# Substitutions in a minibinder against a DUF1818 protein

The target was a DUF1818 domain-containing protein from Cyanobacteriota.

Target sequence: MSRILKSGEGWRLGWDATASEFKGLVGGNDWAIELTEEEWNDFRRLSDQLHEALQQIAQELMDEERISCELESDRIWLEAEGFPNAYSLRLIVQSGRRAEGYWENALELRQALNTIEGF

Starting minibinder sequence: GYRIRYQNLELRLVLPDGSVETRRVRFEVKIRVDLDEDEAEEEARRRLRGIALIAALLADEWGAVDVIPLRVDDPEVLAFVERVREELRRRR

A model of the two together, with the target as the first chain:
């Protein structure tokens, strides 16, 4: 299976291992960003780390105390804002092309991202 | 009612391959309006200490070889982060 396309309310994900440059795609209803394999790997890794950080930080806070968490690598910048079970996600691709994406609710997107194998 | 205090933690992680990654956390602390400023500061500090501990555990889980404090609003939390840095250096 060379192409994977998944979508839900407000988000889309694509992966094509046979593509020469942009193997990944992330997007919303009316926008999309193509990602290199390295950018995709950072996005998946940092999205997992961000989710984990939110879950653990929330244990030290009251339920109604809002969190903003930013994780940054050489290639991408991610920010989550909200609560461990309901947070927005903002992506900025920094390496060369600079693009920005935003999801108002990232939980379903993150779960779907974890179902797509990347290296 | 509540008033809101914001707390910040900004850390730079150094990874084994020499690359650097930044972690920034900002969070609300909702403080009852009947607390005085000293009590409000201590409540906010308790939250930040817990989060600094979580940041240290995550840095270790994520393989960081150094954790550099870039912005830490509380001197006691800064001292805690510096202790984490010493422990990471000892393990290298």

All structures and binding outcomes described here were predicted by computation rather than measured.

## Round 1: Glu21Gln

The Glu21Gln variant was predicted to be a far weaker binder than the starting design, which remained the running best. On the binder's second strand, Glu21 had formed a salt bridge with target Arg45. Glutamine still rested against target Glu72 and Ser73 but lost that bridge, and some contacts farther along the strand disappeared. Because the side chains are similar in size, the missing charge was the likely cause.

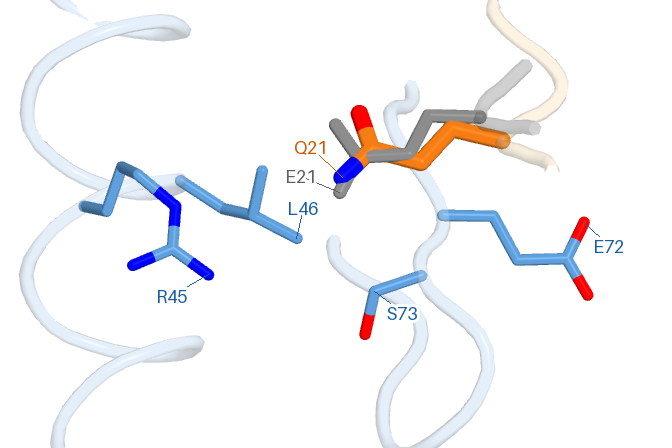
Glu21Gln beside target Arg45, Glu72 and Ser73, with the old side chain gray, the new one orange and target residues blue. In every panel, a dashed line is a polar contact in that particular model; the discussion ignores those that don't recur across predictions.

## Round 2: Tyr2Arg and Trp62Phe

Tyr2Arg and Trp62Phe were made together, and the predicted outcome was a steep decline in binding. Binder Tyr2 had only grazed target Met62, while Trp62, on the binder's first helix, had covered target Gln49 and hydrogen-bonded to Glu52. Phenylalanine cannot donate that bond, but the variant could not be placed reliably, and neither substitution could be blamed alone.

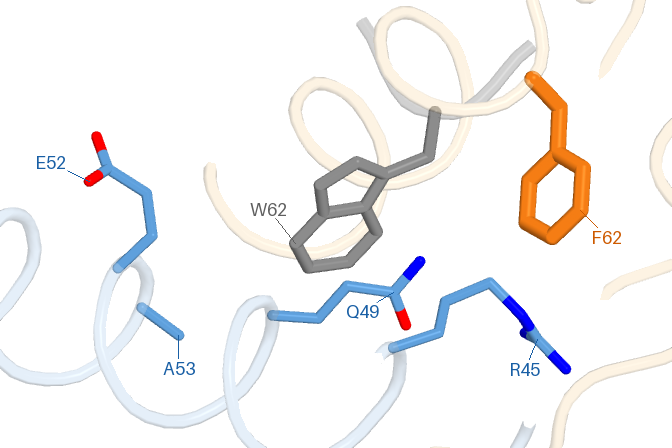
Trp62Phe near target Arg45, Gln49, Glu52 and Ala53.

## Round 3: Leu58Val

With Leu58Val in place, modelled binding was far weaker than for the running best. Leu58, on the binder's first helix, had nestled against target Glu52 and Ala53, which valine merely brushed. The shorter side chain probably fitted poorly between the helices, and binder Val25 and Phe27 also lost their packing.

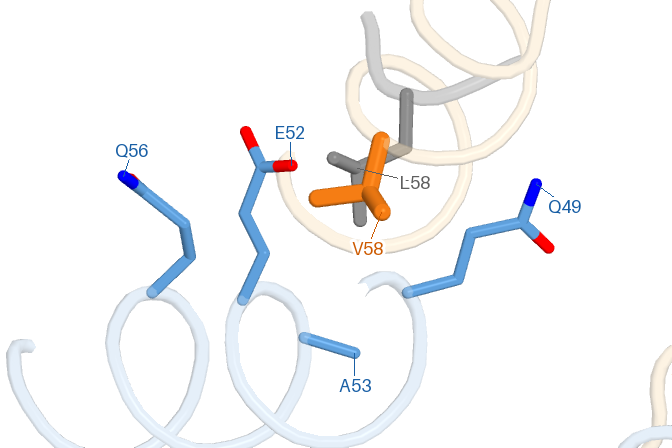
Leu58Val facing target Gln49, Glu52, Ala53 and Gln56.

## Round 4: Arg26Trp and Ile54Gln

The variant carrying Arg26Trp and Ile54Gln was predicted to bind far more weakly than the running best, and its placement was uncertain. Binder Arg26 had paired backbone to backbone with target Ser68, and binder Ile54 had leaned on target Gln56, Ile57 and Glu60. Added bulk on the strand, added polarity on the helix, or both could have been responsible.

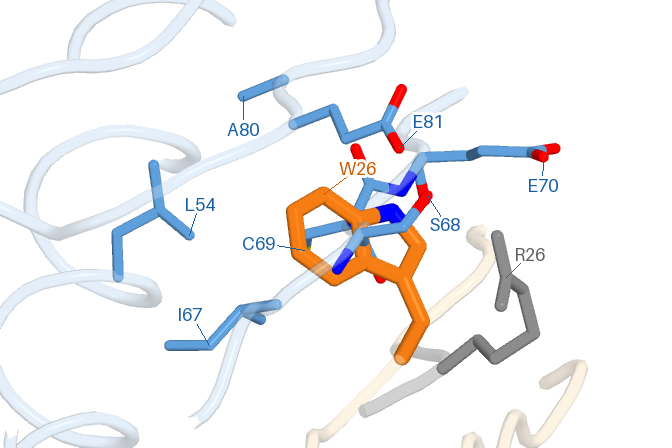
Arg26Trp overlaid on the earlier pose, near target Ile67, Ser68, Cys69 and Glu70.

## Round 5: Arg24Lys

The binder received Arg24Lys, and the computed result was a decline in binding. Arginine at this strand position had formed salt bridges with target Glu70 and Glu72. Lysine kept its contacts with Glu70 but lost Glu72, suggesting that arginine's broader charged group better spanned the acidic pair. Binder Trp62 also lost its hydrogen bond to target Glu52.

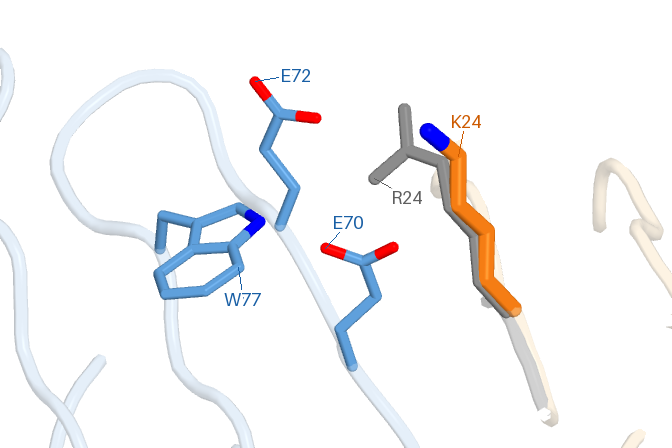
Arg24Lys beside target Glu70, Glu72 and Trp77.

## Round 6: Arg47Glu

With Arg47Glu in place, predicted binding fell far below that of the running best. Arg47, on the binder's first helix, had formed a salt bridge with target Glu65. Reversing the charge plausibly turned attraction into repulsion, although no dependable model of the complex emerged to show it.

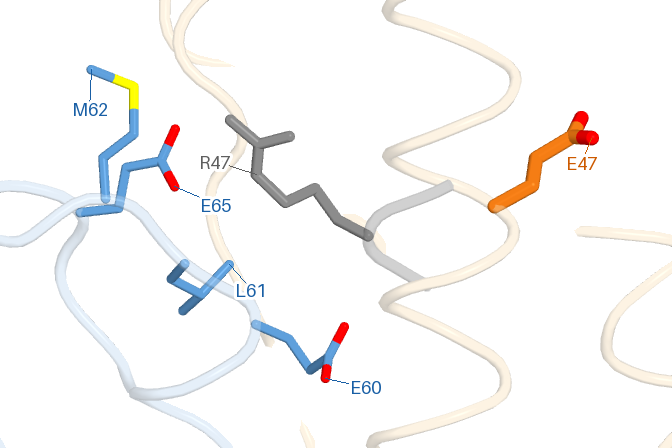
Arg47Glu overlaid on the earlier pose, near target Glu60, Leu61, Met62 and Glu65.

## Round 7: Ile54Met and Leu58Gly

The Ile54Met and Leu58Gly variant was modelled as a much weaker binder than the running best. Methionine retained target Gln56 and Ile57 but lost Glu60, while glycine made no lasting contact. Glycine removes packing surface and tends to destabilize helices, though its share of the decline was not isolated.

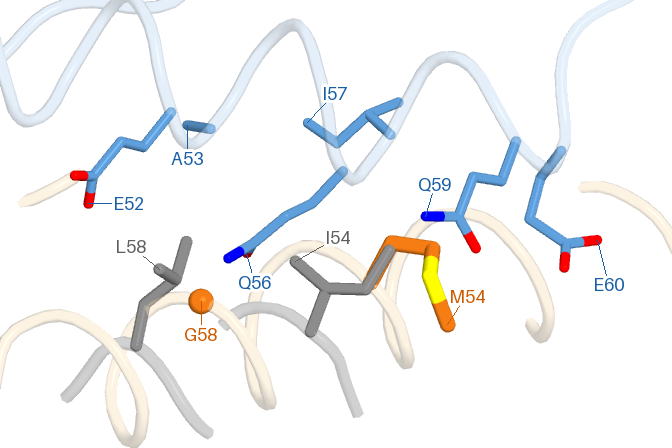
Ile54Met and Leu58Gly opposite target Glu52, Ala53, Gln56, Ile57 and Glu60.

## Round 8: Arg26Lys and Arg47His

Arg26Lys and Arg47His were introduced together, and predicted binding declined sharply. Lysine preserved the strand's charge near target Ser68, whereas histidine, shorter and mostly neutral, seemed unlikely to sustain the salt bridge to target Glu65. With paired substitutions and no trustworthy bound structure, that explanation remained tentative.

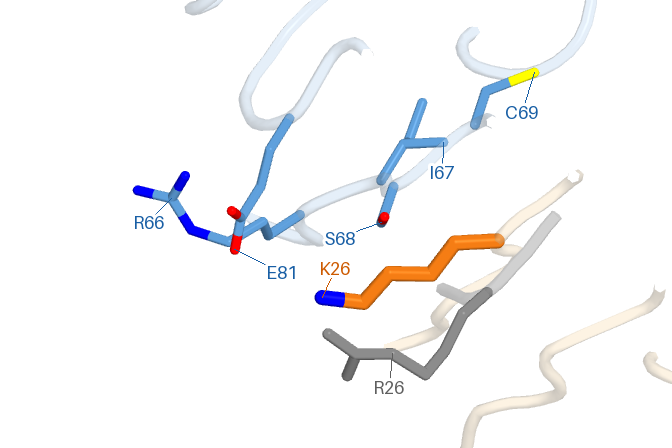
Arg26Lys overlaid on the earlier pose, near target Arg66, Ile67, Ser68 and Glu81.

## Round 9: Leu58Phe

With Leu58Phe in place, binding was expected to be weaker than for the running best. The ring kept leucine's contact with target Ala53 but not Glu52, and binder Ile51 and Ile54 each lost some packing. Since smaller valine had also fared poorly, this site appeared to favor leucine's particular size and shape.

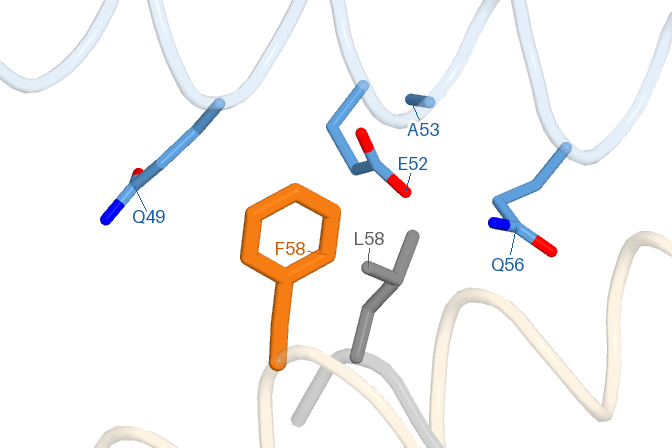
Leu58Phe facing target Gln49, Glu52, Ala53 and Gln56.

## Round 10: Lys30Glu

The Lys30Glu variant was computed to be a far weaker binder than the running best. Lys30, on the binder's second strand, had lain against the target's loop at Glu64 and Glu65, hydrogen-bonding to both. That acidic loop probably repelled glutamate, but the variant's position was too uncertain to reveal new contacts.

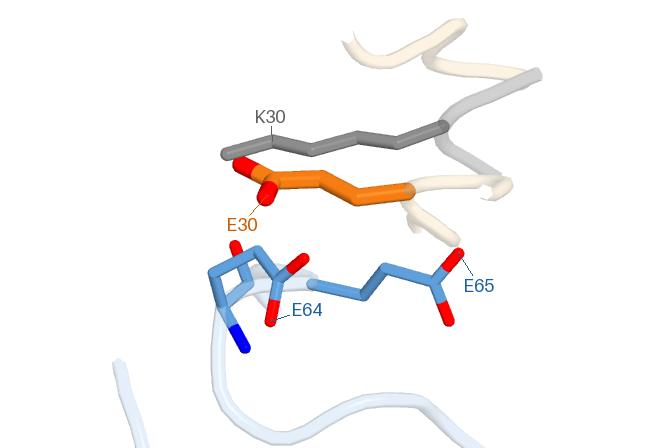
Lys30Glu overlaid on the earlier pose, beside target Glu64 and Glu65.

## Round 11: Glu61Arg

The binder received Glu61Arg, and the predicted outcome was an improvement in binding. Glu61, on its first helix, had held a negative charge close to target Glu52. Arginine packed against that residue and formed a salt bridge, apparently replacing repulsion with attraction. Binder Arg23 also gained a hydrogen bond to the backbone of target Glu72, and binder Val25 reached target Cys69. This variant became the running best.

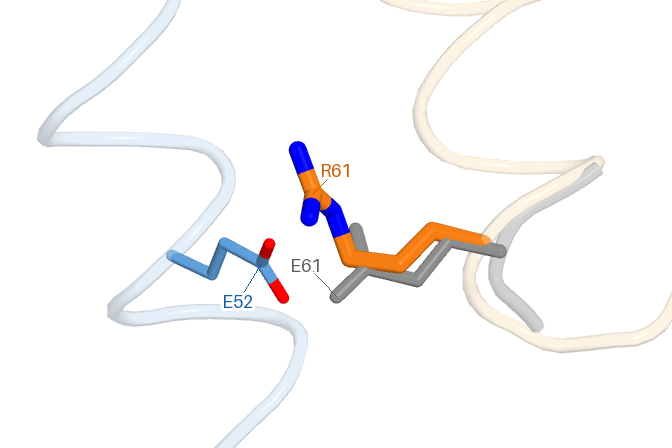
Glu61Arg beside target Glu52.

## Round 12: Arg23Ser and Glu28Asn

With Arg23Ser and Glu28Asn in place, modelled binding was far weaker than for the new running best. Serine gave up arginine's hydrogen bonds to target Gln49 and Glu72 and its packing against Leu71. Asparagine paired with the backbone of target Ser68 instead of Arg66, suggesting that the binder's strand had slipped. Either substitution could have contributed.

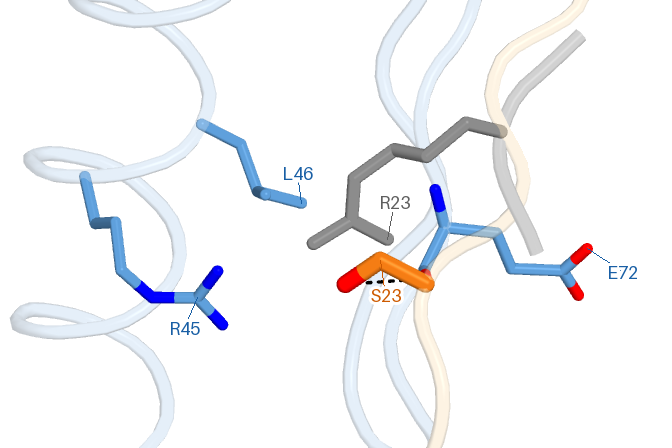
Arg23Ser near target Arg45, Leu46 and Glu72, with the old binder overlaid on the new pose.

## Round 13: Ala79Gly

The Ala79Gly variant was predicted to bind about as well as the running best and was not carried forward. Neither residue at this site on the binder's second helix made sustained contact with the target, which probably explained the tolerance.

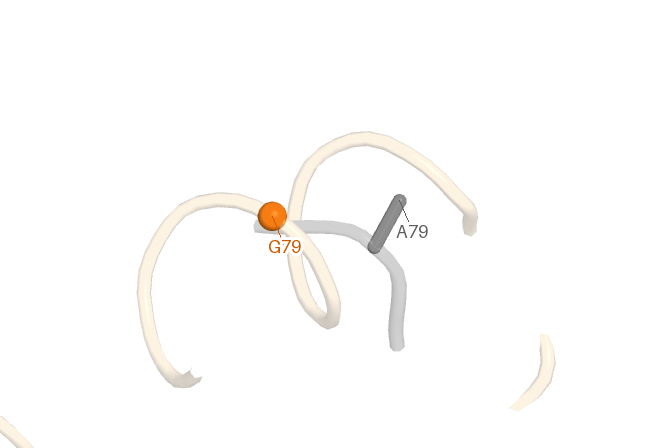
Ala79Gly, with no target residue near enough to show.

## Round 14: Arg23Lys and Leu58His

Arg23Lys and Leu58His were made together, and the computed result was a large decline in binding. Lysine still touched target Leu71 but lost the hydrogen bonds to Gln49 and Glu72. Histidine gained a hydrogen bond to target Gln56 while abandoning Ala53. The new bond apparently did not offset the combined losses.

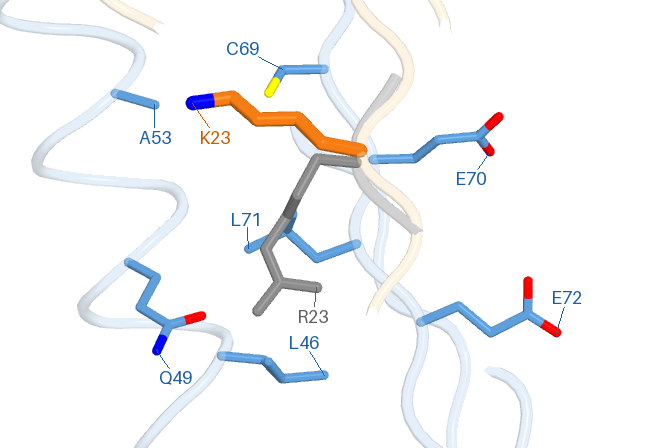
Arg23Lys near target Leu46, Gln49, Leu71 and Glu72.

## Round 15: Arg47Asp

With Arg47Asp in place, predicted binding was much weaker than for the running best. Arginine had engaged target Glu60, Leu61 and Glu65, whereas aspartate only skimmed Met62. Binder Glu28 also lost its backbone pairing with target Arg66. Alongside the glutamate and histidine variants, this suggested a need for a long, positive side chain.

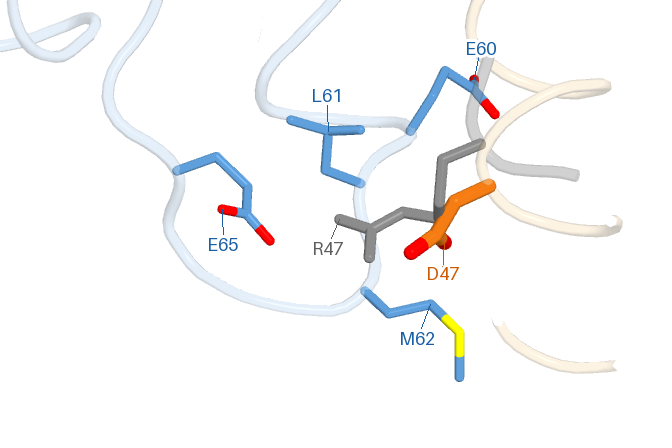
Arg47Asp near target Glu60, Leu61, Met62 and Glu65.

## Round 16: Ile51Phe

The Ile51Phe variant was modelled as a weaker binder than the running best. Isoleucine, on the binder's first helix, had sat against target Ile57 and Glu60; phenylalanine kept Ile57 but traded Glu60 for Leu61. Binder Glu28 and Arg61 lost some packing, so the larger ring may have nudged the surfaces apart.

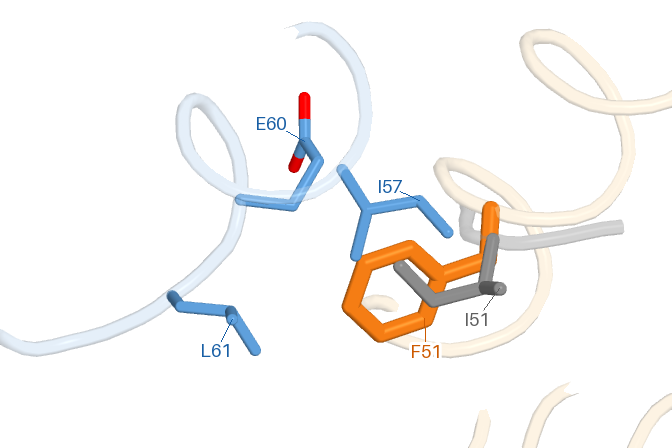
Ile51Phe facing target Ile57, Glu60 and Leu61.

## Round 17: Gln7Gly

The binder received Gln7Gly, and predicted binding improved. Neither residue at this first-strand position consistently touched the target. Binder Ile51 gained packing against target Leu61, but the contacts did not explain how glycine helped. Gln7Gly joined Glu61Arg in the running best.

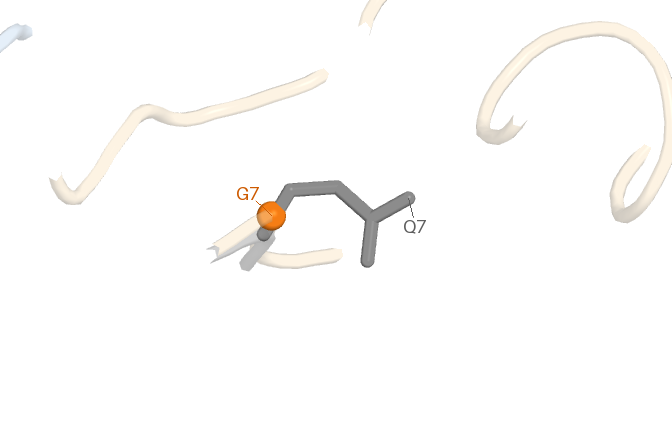
Gln7Gly, with no target residue near enough to show.

## Round 18: Tyr2Gln

With Tyr2Gln in place, binding was expected to be weaker than for the running best. Tyrosine, on the binder's first strand, had made glancing contact with target Met62, and glutamine made none that persisted. Binder Val25 also lost target Cys69, hinting at an indirect effect, though the cause remained unclear.

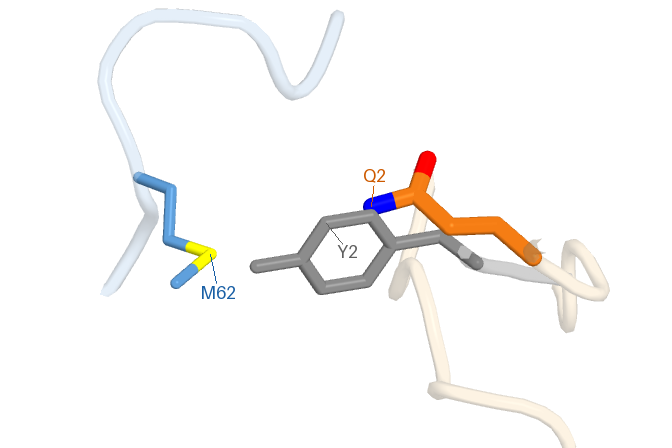
Tyr2Gln near target Met62.

## Round 19: Val25Ile and Ala55Met

The Val25Ile and Ala55Met variant was predicted to be a stronger binder than the running best, and both substitutions were kept. On the strand, isoleucine preserved valine's contacts with target Ile57 and Cys69. On the first helix, methionine reached target Ile57, where alanine had made no steady contact. Binder Arg47 also gained packing against target Leu61. Fuller hydrophobic packing was a plausible explanation, but neither substitution was tested alone.

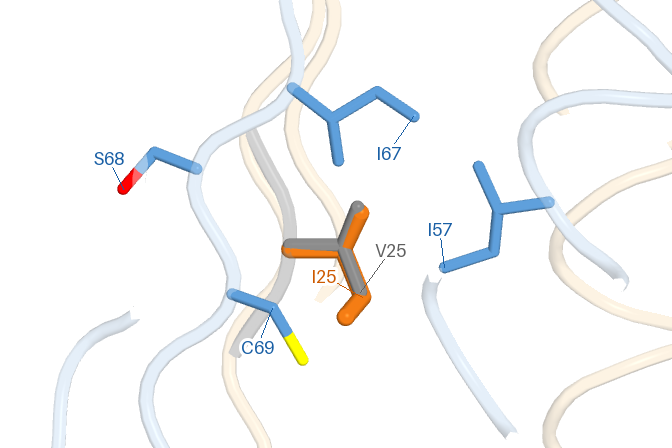
Val25Ile near target Ile57, Ile67, Ser68 and Cys69.

## The final design

The best design overall carried Gln7Gly, Val25Ile, Ala55Met and Glu61Arg. It was predicted to bind far more strongly than the starting design, with a confidently modelled interface.

Final sequence: GYRIRYGNLELRLVLPDGSVETRRIRFEVKIRVDLDEDEAEEEARRRLRGIALIMALLADRWGAVDVIPLRVDDPEVLAFVERVREELRRRR

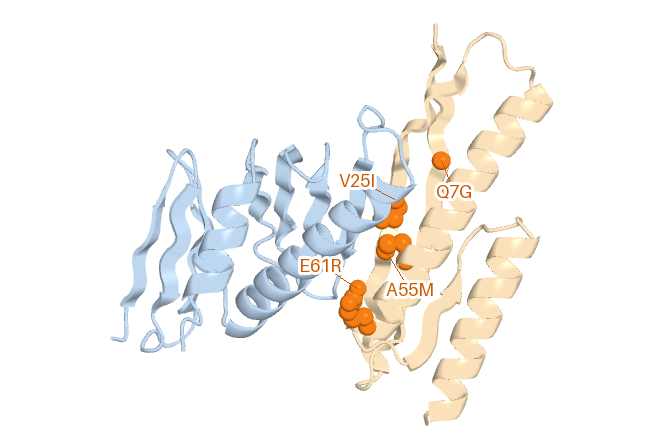
The final complex, with the target pale blue, the binder pale orange and side chains that differ from the start as orange spheres.

## What the predictions favored

The predictions favored a binder strand whose residues 22, 24, 26 and 28 paired with the target backbone from Glu72 back to Arg66, supported by complementary charges. Binder Arg24 and Arg26 met target Glu70, binder Lys30 and Arg47 met the target's acidic Glu64–Glu65 loop, and binder Arg61 met target Glu52. Binder position 21 instead called for a negative charge opposite target Arg45.

Closely fitted nonpolar side chains were favored along the target's helix: binder Ile25, Phe27, Ile51, Ile54 and Met55 around the target stretch from Gln56 to Leu61, and binder Leu58 against target Ala53. Binder Arg23 and Trp62 supplied both packing and hydrogen bonds, though neither was changed alone. Tyr2 and Gly7 were preferred in the binder for less evident reasons.

The changes to avoid were placing acids opposite target glutamates, neutralizing binder Glu21, replacing Arg24 with lysine, shrinking Leu58, and introducing phenylalanine at binder position 51 or 58.